# Fitting an antibody Fv to an Arm DNA-binding domain

The binder covers a surface of strands and adjoining loops on an Arm DNA-binding domain-containing protein from Enterobacteriaceae. The patch combines aromatic and aliphatic side chains with basic residues and accessible backbone.

Target sequence: MPPEEQKIINNQMIKSLEARSKPYKFSIGRGLFLLVNPTGSKCWRMKYRINGKEKSIAFGTWPDVTIN

Starting Fv: VH: QVQLPESGPRLVKPSETLSLTCSVSGESISNEDHHWTWIRQHPGKGLEWIGNILQGGYTFYSPSLKTRLTISIDTSKNQFYLRLNSATAADTAVYYCARLHVVDDDDDDAYLVMDVWGQGTTVTVSS VL: DIVMTQSPLSLPVTPGEPASISCRSSQSHNELGVPIRVDWYLQKPGQSPQLLIYLDSNRYSGVPDRFSGSGSGTYFTLKISRVEAEDVGVYYCMQSTRVPYTFGQGTKVEIK

The two are predicted to dock like this:
């Protein structure tokens, strides 16, 4: 099984993600991503397709909510 | 028909590790539409969420337990596991595993609900 | 953490009469701007919990239509239009919009 892109993600790497003028996604792999907002907040989400539409599940904001 | 029996030792000594297994039957644990979770219920009290294990192996833990907690999955055995280190009497509870099912309605978000639960297993941490 | 507060904690009922349980969340949205949504579970005596209502008002498959849910913002309600003896147990509201997932304290419904 090939490894997902960016499988080695740690708190230093996440902290280094800079806000931009528009929101952008930083993929973790297997549908999990951080949404980086222009405010600088970094939000854990997982994408899904439901009835042909792409939606996502929100879990919370890094670093208050952590992935393991 | 999906079933989620919990198993493991019913008595755990203080300072030892509480270890439980949830055996998934009736579907593959690798079903991409489903994720897995542990919940517990202390004697005479309400429900407490312990943590999730998502597809891809990602885990989200209750902050109160995360320093002692490991949730893991073995797809070849169709099982997922709970390990809680350094057990104390406060860990005495009925432990449930459950299936997380992705739901939505008219908004732009999706959500997780616990649509199938195991029967529960009582773990006593004596002394 | 999002605190879910149920009222009442104990609800003695007469069969055939309506029942209403409320659930209040400590906030209306999580820090990501996602509205708090409430699920309802019933734990009958000696059983594991079972899902009744999801996302405030959606009845789960196989749940009788005497159960209904409503609410938005910070205030949510579960109603049973005509209580039956099989409806006794502890009802929990829950949010799973933000980790940690949190339950209300439970409402024990019992026959008078």
């Amino acid at each position: 099984m090939p490894p997902e892109e960016q499988k080695i993600i740690n708190n230093q790497m996440i902290k280094s993600l800079e806000a931009r003028s528009k929101p952008y996604k930083f993929s973790i792999g297997r549908g999990l991503f951080l949404l980086v907002n222009p405010t600088g907040s970094k939000c854990w989400r997982m994408k899904y397709r439901i009835n042909g539409k792409e939606k996502s599940i929100a879990f919370g904001t890094w670093p208050d909510v952590t992935i393991n | 028909q999906v079933q989620l029996p919990e198993s493991g030792p019913r008595l755990v000594k203080p300072s030892e590790t509480l270890s439980l297994t949830c055996s998934v039957s009736g579907e593959s644990i690798s079903n991409e539409d489903h994720h897995w979770t542990w919940i517990r219920q202390h004697p005479g009290k309400g429900l407490e969420w312990i943590g999730n294990i998502l597809q891809g192996g990602y885990t989200f833990y209750s902050p109160s337990l995360k320093t002692r907690l490991t949730i893991s999955i073995d797809t070849s055995k169709n099982q997922f596991y709970l390990r809680l280190n350094s057990a104390t009497a406060a860990d005495t509870a009925v432990y449930y595993c459950a299936r997380l099912h992705v739901v939505d309605d008219d908004d732009d978000d999706a959500y997780l609900v616990m649509d199938v639960w195991g029967q529960g297993t009582t773990v006593t941490v004596s002394s | 953490d999002i605190v879910m507060t149920q009222s009442p904690l104990s609800l003695p009922v007469t069969p055939g009469e309506p029942a209403s349980i409320s659930c209040r969340s400590s906030q209306s949205h999580n820090e990501l701007g996602v509205p708090i949504r409430v699920d309802w579970y019933l734990q009958k005596p000696g059983q594991s919990p079972q899902l009744l209502i999801y996302l405030d008002s959606n009845r789960y498959s196989g749940v009788p239509d005497r159960f209904s849910g409503s609410g938005s913002g910070t205030y949510f309600t579960l109603k049973i239009s005509r209580v039956e003896a099989e409806d006794v147990g502890v009802y929990y509201c829950m949010q799973s919009t933000r980790v940690p997932y949190t339950f209300g304290q439970g409402t024990k419904v019992e026959i008078k």

All structures and outcomes here come from computational prediction, and no binding has been measured. Numbering is sequential along each chain, with no antibody scheme applied. Binder residues are marked VH or VL, and unmarked residues belong to the target. Each candidate is built on and compared with the incumbent, the best design so far.

## 1. VH 60 and 107, VL 32

This candidate changes VH phenylalanine 60 to isoleucine, VH aspartate 107 to proline and VL leucine 32 to tyrosine. The phenylalanine lies against Trp44, Phe59 and Val65, the aspartate has a backbone hydrogen bond with Lys55, and the leucine touches Cys43.

The modelled interface deteriorates. VH Ile60 reaches Ile67 but gives up Trp44 and Val65, and the proline loses the Lys55 bond. These losses probably outweigh the tyrosine's new hydrogen bond to Thr61.

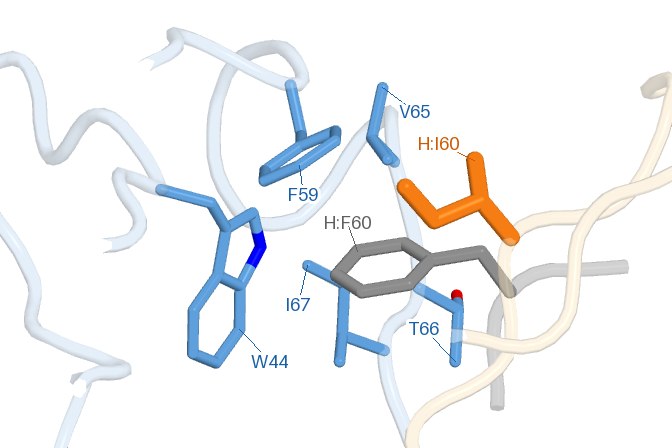
VH phenylalanine 60 to isoleucine near Trp44, Phe59 and Val65, with the old side chain gray, the new one orange and target residues blue. These views use one predicted model apiece and draw its polar contacts as dashes; the discussion ignores those that don't recur across predictions.

## 2. VH 33

In CDR-H1, VH aspartate 33 to asparagine neutralizes a residue that only grazes Tyr48.

The mutation is predicted to be harmless but brings no gain, so the incumbent stays. The asparagine makes no consistent contact, suggesting that this position contributes little.

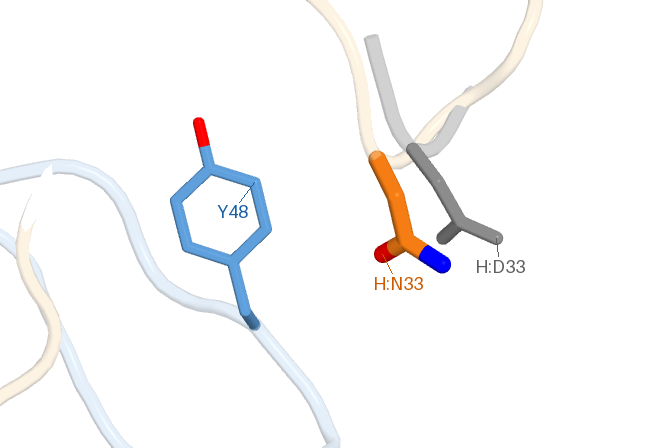
VH aspartate 33 to asparagine beside Tyr48.

## 3. VL 99

VL valine 99 to leucine enlarges a CDR-L3 residue that rests on Phe59 and Val65 and forms a backbone hydrogen bond with Phe59.

By the score, the candidate is level with the incumbent, which remains. Leucine preserves these contacts, so there appears to be room for a larger aliphatic group.

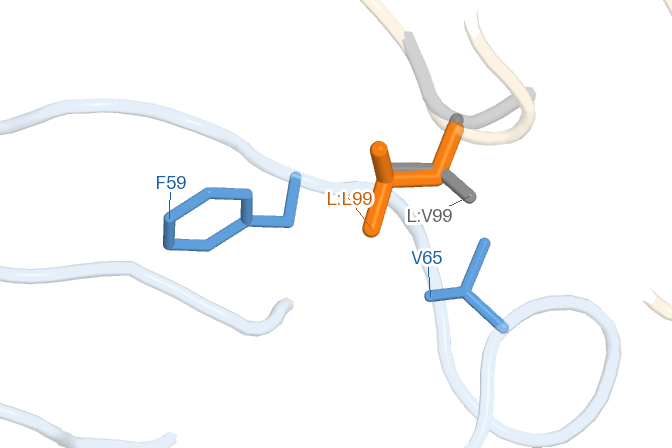
VL valine 99 to leucine beside Phe59 and Val65.

## 4. VH 33, 35 and 58

The mutations are VH aspartate 33 to asparagine, VH histidine 35 to phenylalanine and VH tyrosine 58 to phenylalanine. The aspartate skims Tyr48, to which the histidine hydrogen-bonds. The tyrosine covers Ile28, Gly29 and Leu32 and bonds to the Gly29 backbone.

The modelled interface holds steady, and nothing is adopted. VH Asn33 takes over the Tyr48 bond, VH Phe35 meets Met46, and VH Phe58 loses its hydrogen bond but adds Ile67. Gains and losses may cancel.

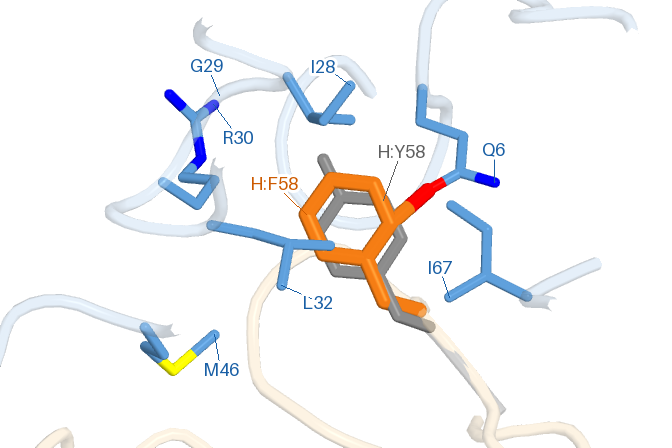
VH tyrosine 58 to phenylalanine near Ile28, Gly29, Leu32 and Ile67.

## 5. VL 99

VL valine 99 to serine places a small polar group where valine meets Phe59 and Val65.

This is predicted to be harmful. Serine hardly reaches either residue, and the backbone bond to Phe59 disappears. A nonpolar side chain probably helps hold the two backbones together.

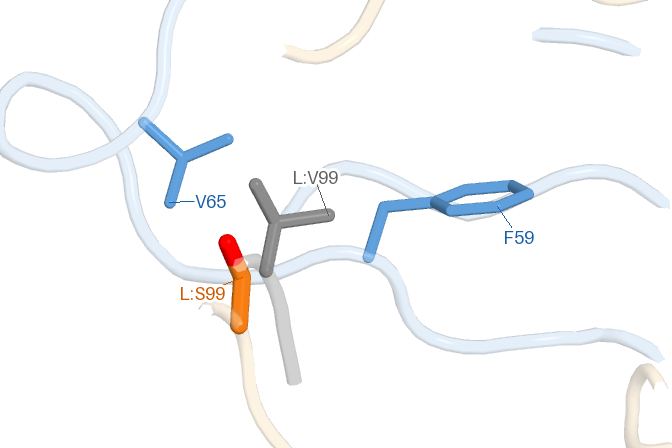
VL valine 99 to serine beside Phe59 and Val65.

## 6. VH 56, 58 and 112

VH glycine 56 to glutamine accompanies VH tyrosine 58 to tryptophan and VH leucine 112 to tyrosine. The glycine brushes Arg30, the original tyrosine covers Ile28, Gly29 and Leu32, and the leucine contacts Ile57 and Phe59.

The candidate is inferior by the score. VH Gln56 bonds with Arg30 and VH Tyr112 with Yr48's phenolic residue, Tyr48, while VH Trp58 spreads to Met46, Ile67 and Asn68. However, the Gly29 bond goes and VH Phe60 leaves Trp44, so the added bulk may disturb the existing fit.

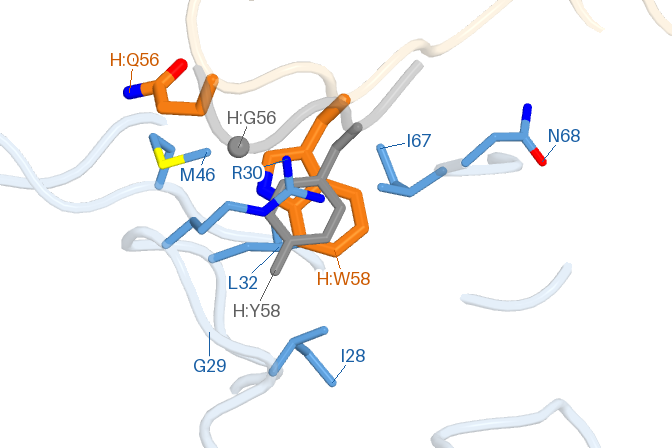
VH tyrosine 58 to tryptophan and VH glycine 56 to glutamine near Ile28, Arg30 and Leu32.

## 7. VH 56, 104 and 109, VL 99

This set comprises VH glycine 56 to alanine, VH aspartate 104 to glutamate, VH aspartate 109 to serine and VL valine 99 to lysine. The glycine lies near Arg30, the aspartates form salt bridges with Lys55 and Arg45 respectively, and the valine sits on Phe59 and Val65.

The modelled interface deteriorates sharply, and the Fv cannot be placed reliably. Putting lysine on a nonpolar patch and removing the partner of Arg45 are plausible causes, though neither is isolated.

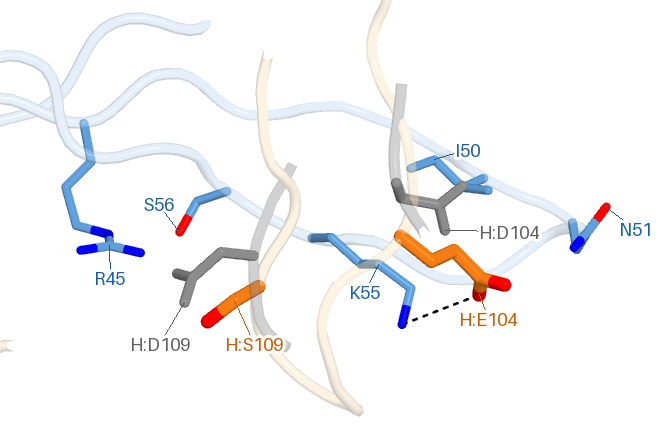
VH aspartate 104 to glutamate and VH aspartate 109 to serine near Lys55 and Arg45.

## 8. VH 60, 111 and 112

VH phenylalanine 60 to tyrosine joins VH tyrosine 111 to phenylalanine and VH leucine 112 to valine. Beforehand, VH Phe60 contacts Trp44, Phe59 and Val65, VH Tyr111 grazes Ile57, and VH Leu112 rests on Ile57 and Phe59.

Together they are predicted to be harmful. VH Tyr60 trades Trp44 and Val65 for Ile67, as isoleucine does, and VH Val112 scarcely reaches Ile57. VL Val99 also loses its backbone bond. Looser hydrophobic packing is a likely explanation.

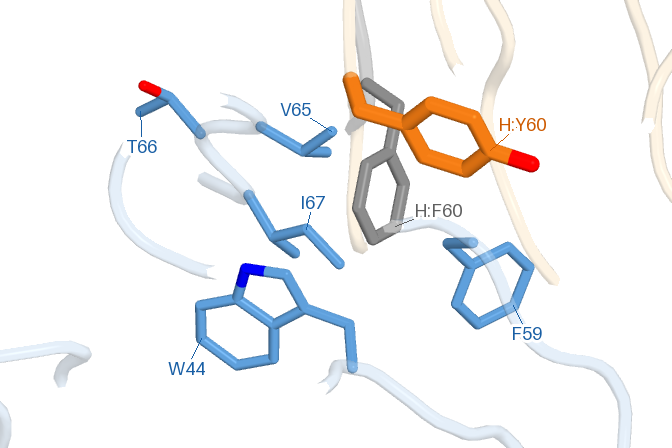
VH phenylalanine 60 to tyrosine near Trp44, Phe59, Val65 and Ile67.

## 9. VH 104

VH aspartate 104 to serine replaces a CDR-H3 residue that touches Ile50 and forms a salt bridge with Lys55.

The predicted effect is neutral, and the incumbent stands. Serine leaves Ile50 but hydrogen-bonds to Lys55, while contacts shift around CDR-H2. A neutral polar partner seems sufficient for this lysine.

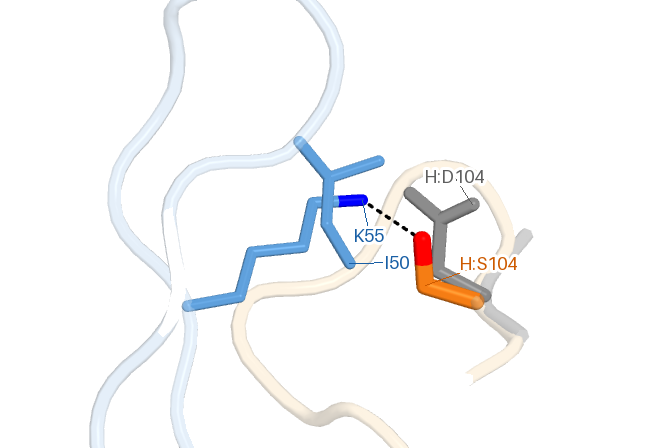
VH aspartate 104 to serine beside Ile50 and Lys55.

## 10. VH 32, 58, 102 and 112

The candidate carries VH glutamate 32 to aspartate, VH tyrosine 58 to glutamate, VH valine 102 to leucine and VH leucine 112 to tryptophan. In that order, the original residues skim Tyr48, cover the Ile28 patch, span Tyr48 and Ile57, and touch Ile57 and Phe59.

It is far inferior by the score, with no dependable arrangement of the complex. A charge facing Ile28 and Leu32 could be responsible, as could crowding around Ile57.

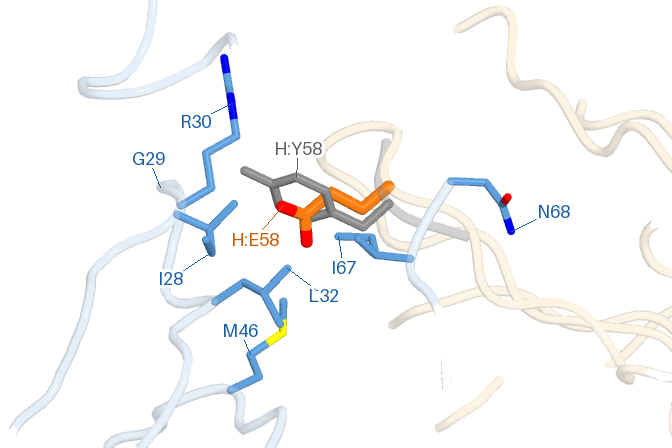
VH tyrosine 58 to glutamate, overlaid on the incumbent's pose near Ile28, Gly29 and Leu32.

## 11. VL 32

VL leucine 32 to phenylalanine introduces a ring where CDR-L1 meets Cys43.

The mutation is predicted to be harmless, without displacing the incumbent. The ring keeps Cys43 and adds Gly60 and Thr61, so broader contact alone appears insufficient here.

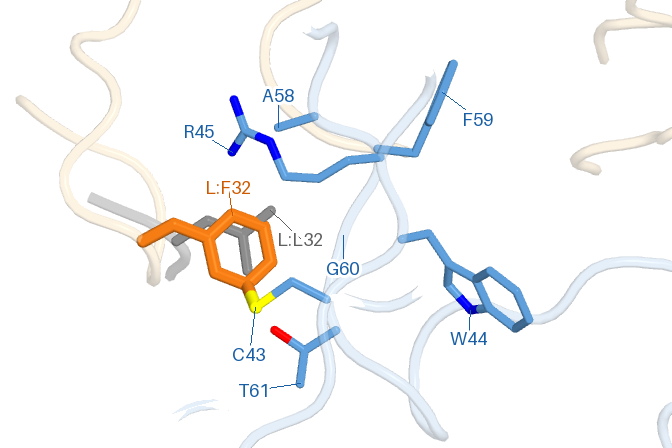
VL leucine 32 to phenylalanine near Cys43, Gly60 and Thr61.

## 12. VL 32

VL leucine 32 to methionine puts an unbranched side chain at the same Cys43 contact.

The modelled interface improves, and this candidate becomes the incumbent. Methionine touches both Cys43 and Ala58, and its flexibility may let it follow the strand surface better than leucine or a ring. VH Ala110 also meets Ile57, but that contact appears in neutral and inferior candidates too.

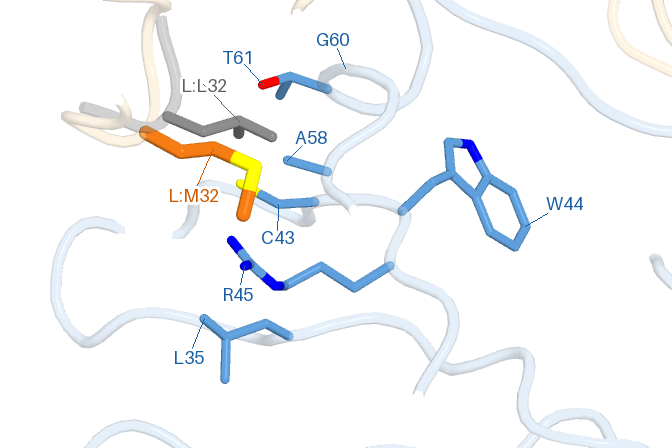
VL leucine 32 to methionine near Cys43 and Ala58.

## 13. VH 32, 58 and 111

VH glutamate 32 to leucine comes with VH tyrosine 58 to isoleucine and VH tyrosine 111 to glutamate. VH Glu32 and VH Tyr111 lightly touch Tyr48 and Ile57 respectively. In this incumbent, VH Tyr58 contacts Gln6, Ile9, Ile28 and Leu32 and hydrogen-bonds to Gln6 and Gly29.

The combination is predicted to be harmful. VH Leu32 gains a backbone bond with Tyr48 and VH Glu111 remains peripheral, but VH Ile58 retains only the target's Leu32. Losing the ring's reach is the likeliest cost.

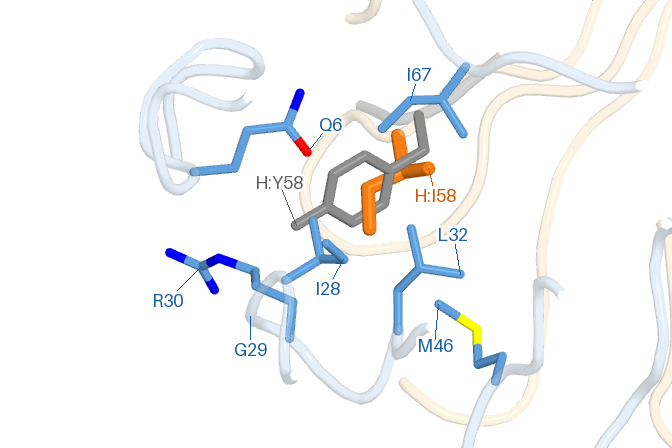
VH tyrosine 58 to isoleucine near Gln6, Ile28, Gly29 and Leu32.

## 14. VH 55, 106 and 110, VL 99

The mutations are VH glutamine 55 to proline, VH aspartate 106 to glycine, VH alanine 110 to leucine and VL valine 99 to leucine. The glutamine brushes Met46 and the aspartate has no stable contact. The alanine touches Ile57 and pairs with the Ser56 backbone, while the valine rests on Phe59 and Val65.

Superior by the score, this candidate is the new incumbent. VH Leu110 keeps the backbone pairing and extends across Tyr48, Ile50, Lys55, Ser56 and Ile57. VH Pro55 settles against Met46, VH Gly106 grazes Lys55, and VH Glu32 gains a salt bridge with Arg30. VL Leu99, neutral when tried alone, keeps the same contacts. Filling the space around VH 110 is an attractive explanation, but no candidate tests it separately.

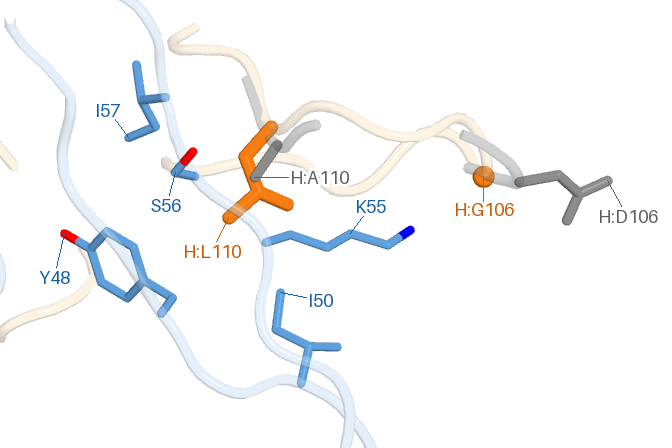
VH alanine 110 to leucine and VH aspartate 106 to glycine near Tyr48, Ile50, Lys55 and Ile57.

## 15. VH 54, 107 and 112, VL 32

This candidate changes VH leucine 54 to tyrosine, VH aspartate 107 to tryptophan, VH leucine 112 to tryptophan and VL methionine 32 to leucine. VH Leu54 contacts Met46 and Phe59, VH Asp107 has a backbone bond with Lys55, and VH Leu112 touches Ile57. The methionine covers Cys43, Ala58 and Gly60.

The set is predicted to be very harmful, leaving the Fv's position uncertain. The large rings may overfill the interface. Tryptophan at VH 112 also features in candidate 10, which makes it a suspect without establishing blame.

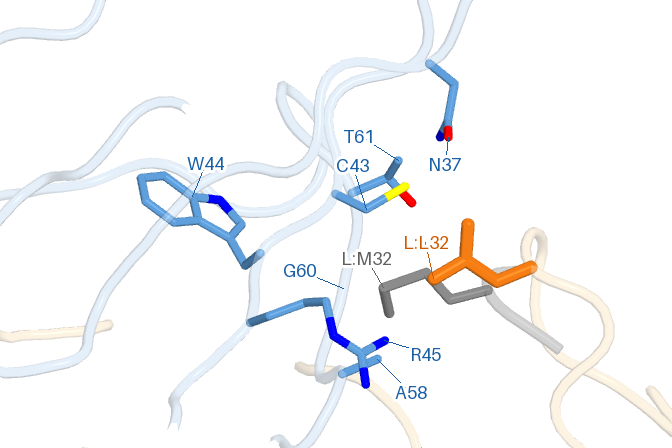
VL methionine 32 to leucine near Cys43, Ala58 and Gly60.

## 16. VH 32 and 111, VL 34

VH glutamate 32 to arginine is combined with VH tyrosine 111 to phenylalanine and VL valine 34 to isoleucine. The glutamate has a salt bridge with Arg30 and a backbone bond with Tyr48. The tyrosine skims Ile57, and the valine skims Arg45 and Ala58.

The modelled interface is about as good as before, and the incumbent stays. VH Arg32 keeps the Tyr48 bond and exchanges the salt bridge for a bond to the Arg30 backbone, perhaps an even trade. The other new residues make little or no contact.

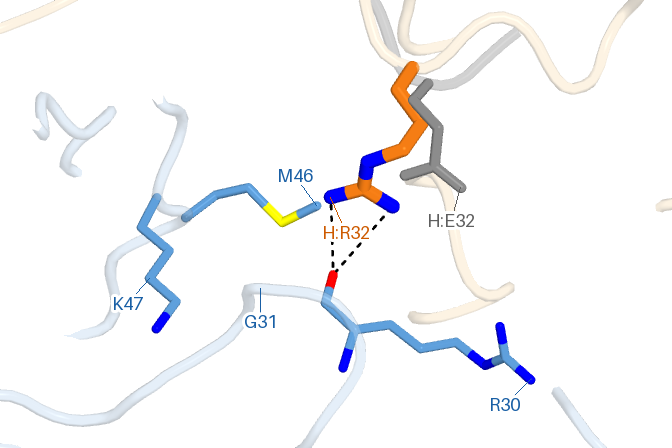
VH glutamate 32 to arginine near Arg30, Gly31, Met46 and Lys47.

## 17. VH 32, VL 31 and 35

VH glutamate 32 to arginine now accompanies VL glutamate 31 to aspartate and VL proline 35 to lysine. VH Glu32 engages Arg30 and Tyr48, VL Glu31 bonds to the side chain and backbone of Thr61, and the proline has no lasting contact.

The modelled interface improves, and these mutations are carried forward. The arginine behaves as in candidate 16, VL Asp31 keeps its bond to the Thr61 side chain but not the backbone, and VL Lys35 has no stable partner. Nearby, VL Met32 gains Phe59 and VL Arg98 bonds to Thr61. The VL mutations may let CDR-L1 settle differently, though their separate effects are unknown.

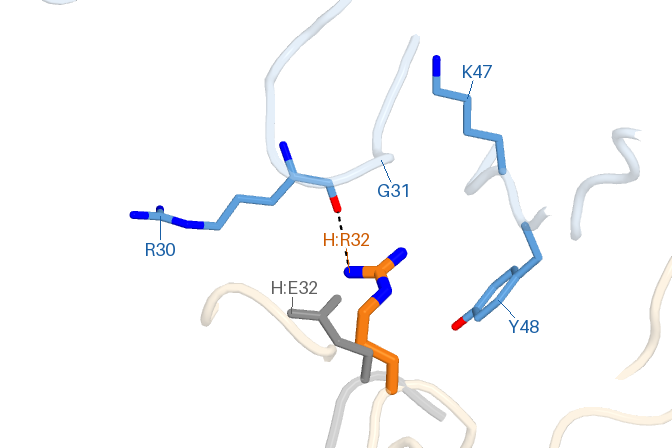
VH glutamate 32 to arginine near Arg30, Gly31, Lys47 and Tyr48.

## 18. VH 56, 58 and 112, VL 31

Here the mutations are VH glycine 56 to lysine, VH tyrosine 58 to serine, VH leucine 112 to glycine and VL aspartate 31 to isoleucine. The original glycine grazes Arg30, the tyrosine covers Ile28, Gly29 and Leu32, the leucine touches Ile57, and the aspartate bonds to Thr61.

By the score, the candidate is far inferior. VH Lys56 engages Arg30, but VH Ser58 and VH Gly112 hardly reach the target, and both VL 31 and VL Arg98 lose their Thr61 bonds. Removing support at several sites probably explains the decline.

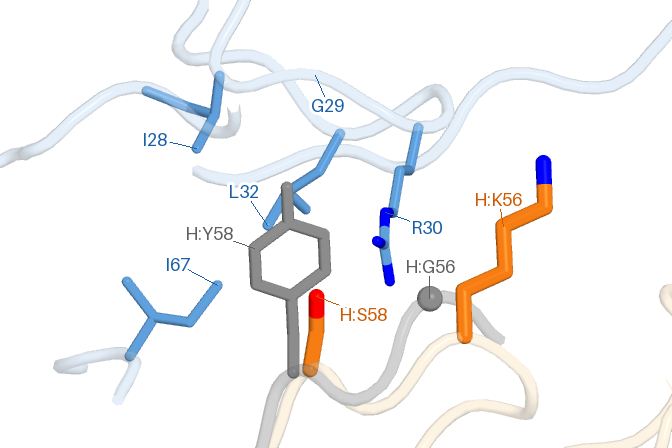
VH tyrosine 58 to serine and VH glycine 56 to lysine near Ile28, Arg30 and Leu32.

## The resulting design and what the target favors

Candidate 17 is the best overall, with a confidently predicted interface, and is far superior to the start by the score. It carries VH Arg32, Pro55, Gly106 and Leu110, together with VL Asp31, Met32, Lys35 and Leu99.

Final Fv: VH: QVQLPESGPRLVKPSETLSLTCSVSGESISNRDHHWTWIRQHPGKGLEWIGNILPGGYTFYSPSLKTRLTISIDTSKNQFYLRLNSATAADTAVYYCARLHVVDDGDDDLYLVMDVWGQGTTVTVSS VL: DIVMTQSPLSLPVTPGEPASISCRSSQSHNDMGVKIRVDWYLQKPGQSPQLLIYLDSNRYSGVPDRFSGSGSGTYFTLKISRVEAEDVGVYYCMQSTRLPYTFGQGTKVEIK

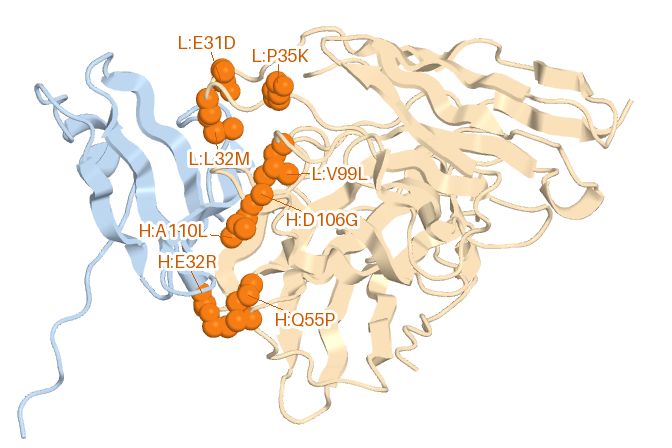
The final complex, with the target pale blue, the binder pale orange and side chains that differ from the start as orange spheres.

The predictions favor closely fitted hydrophobic groups. An aromatic ring of tyrosine's size suits VH 58, over Ile28 and Leu32, and phenylalanine suits VH 60, against Trp44, Phe59 and Val65. Medium aliphatic residues at VH 54, 102, 110 and 112 cover Met46, Tyr48, Ile57 and Phe59. These preferences rest on combined mutations. Single mutations give firmer support for methionine at VL 32, and for valine or leucine over serine at VL 99.

Around this core, the models favor keeping backbone pairing with Ser56, Phe59 and Asn68, along with polar partners for Lys55 at VH 104, Arg45 at VH 109 and Thr61 at VL 31. They argue against shrinking or charging the hydrophobic contact residues, and against introducing several bulky rings at once, even when those rings touch more of the target.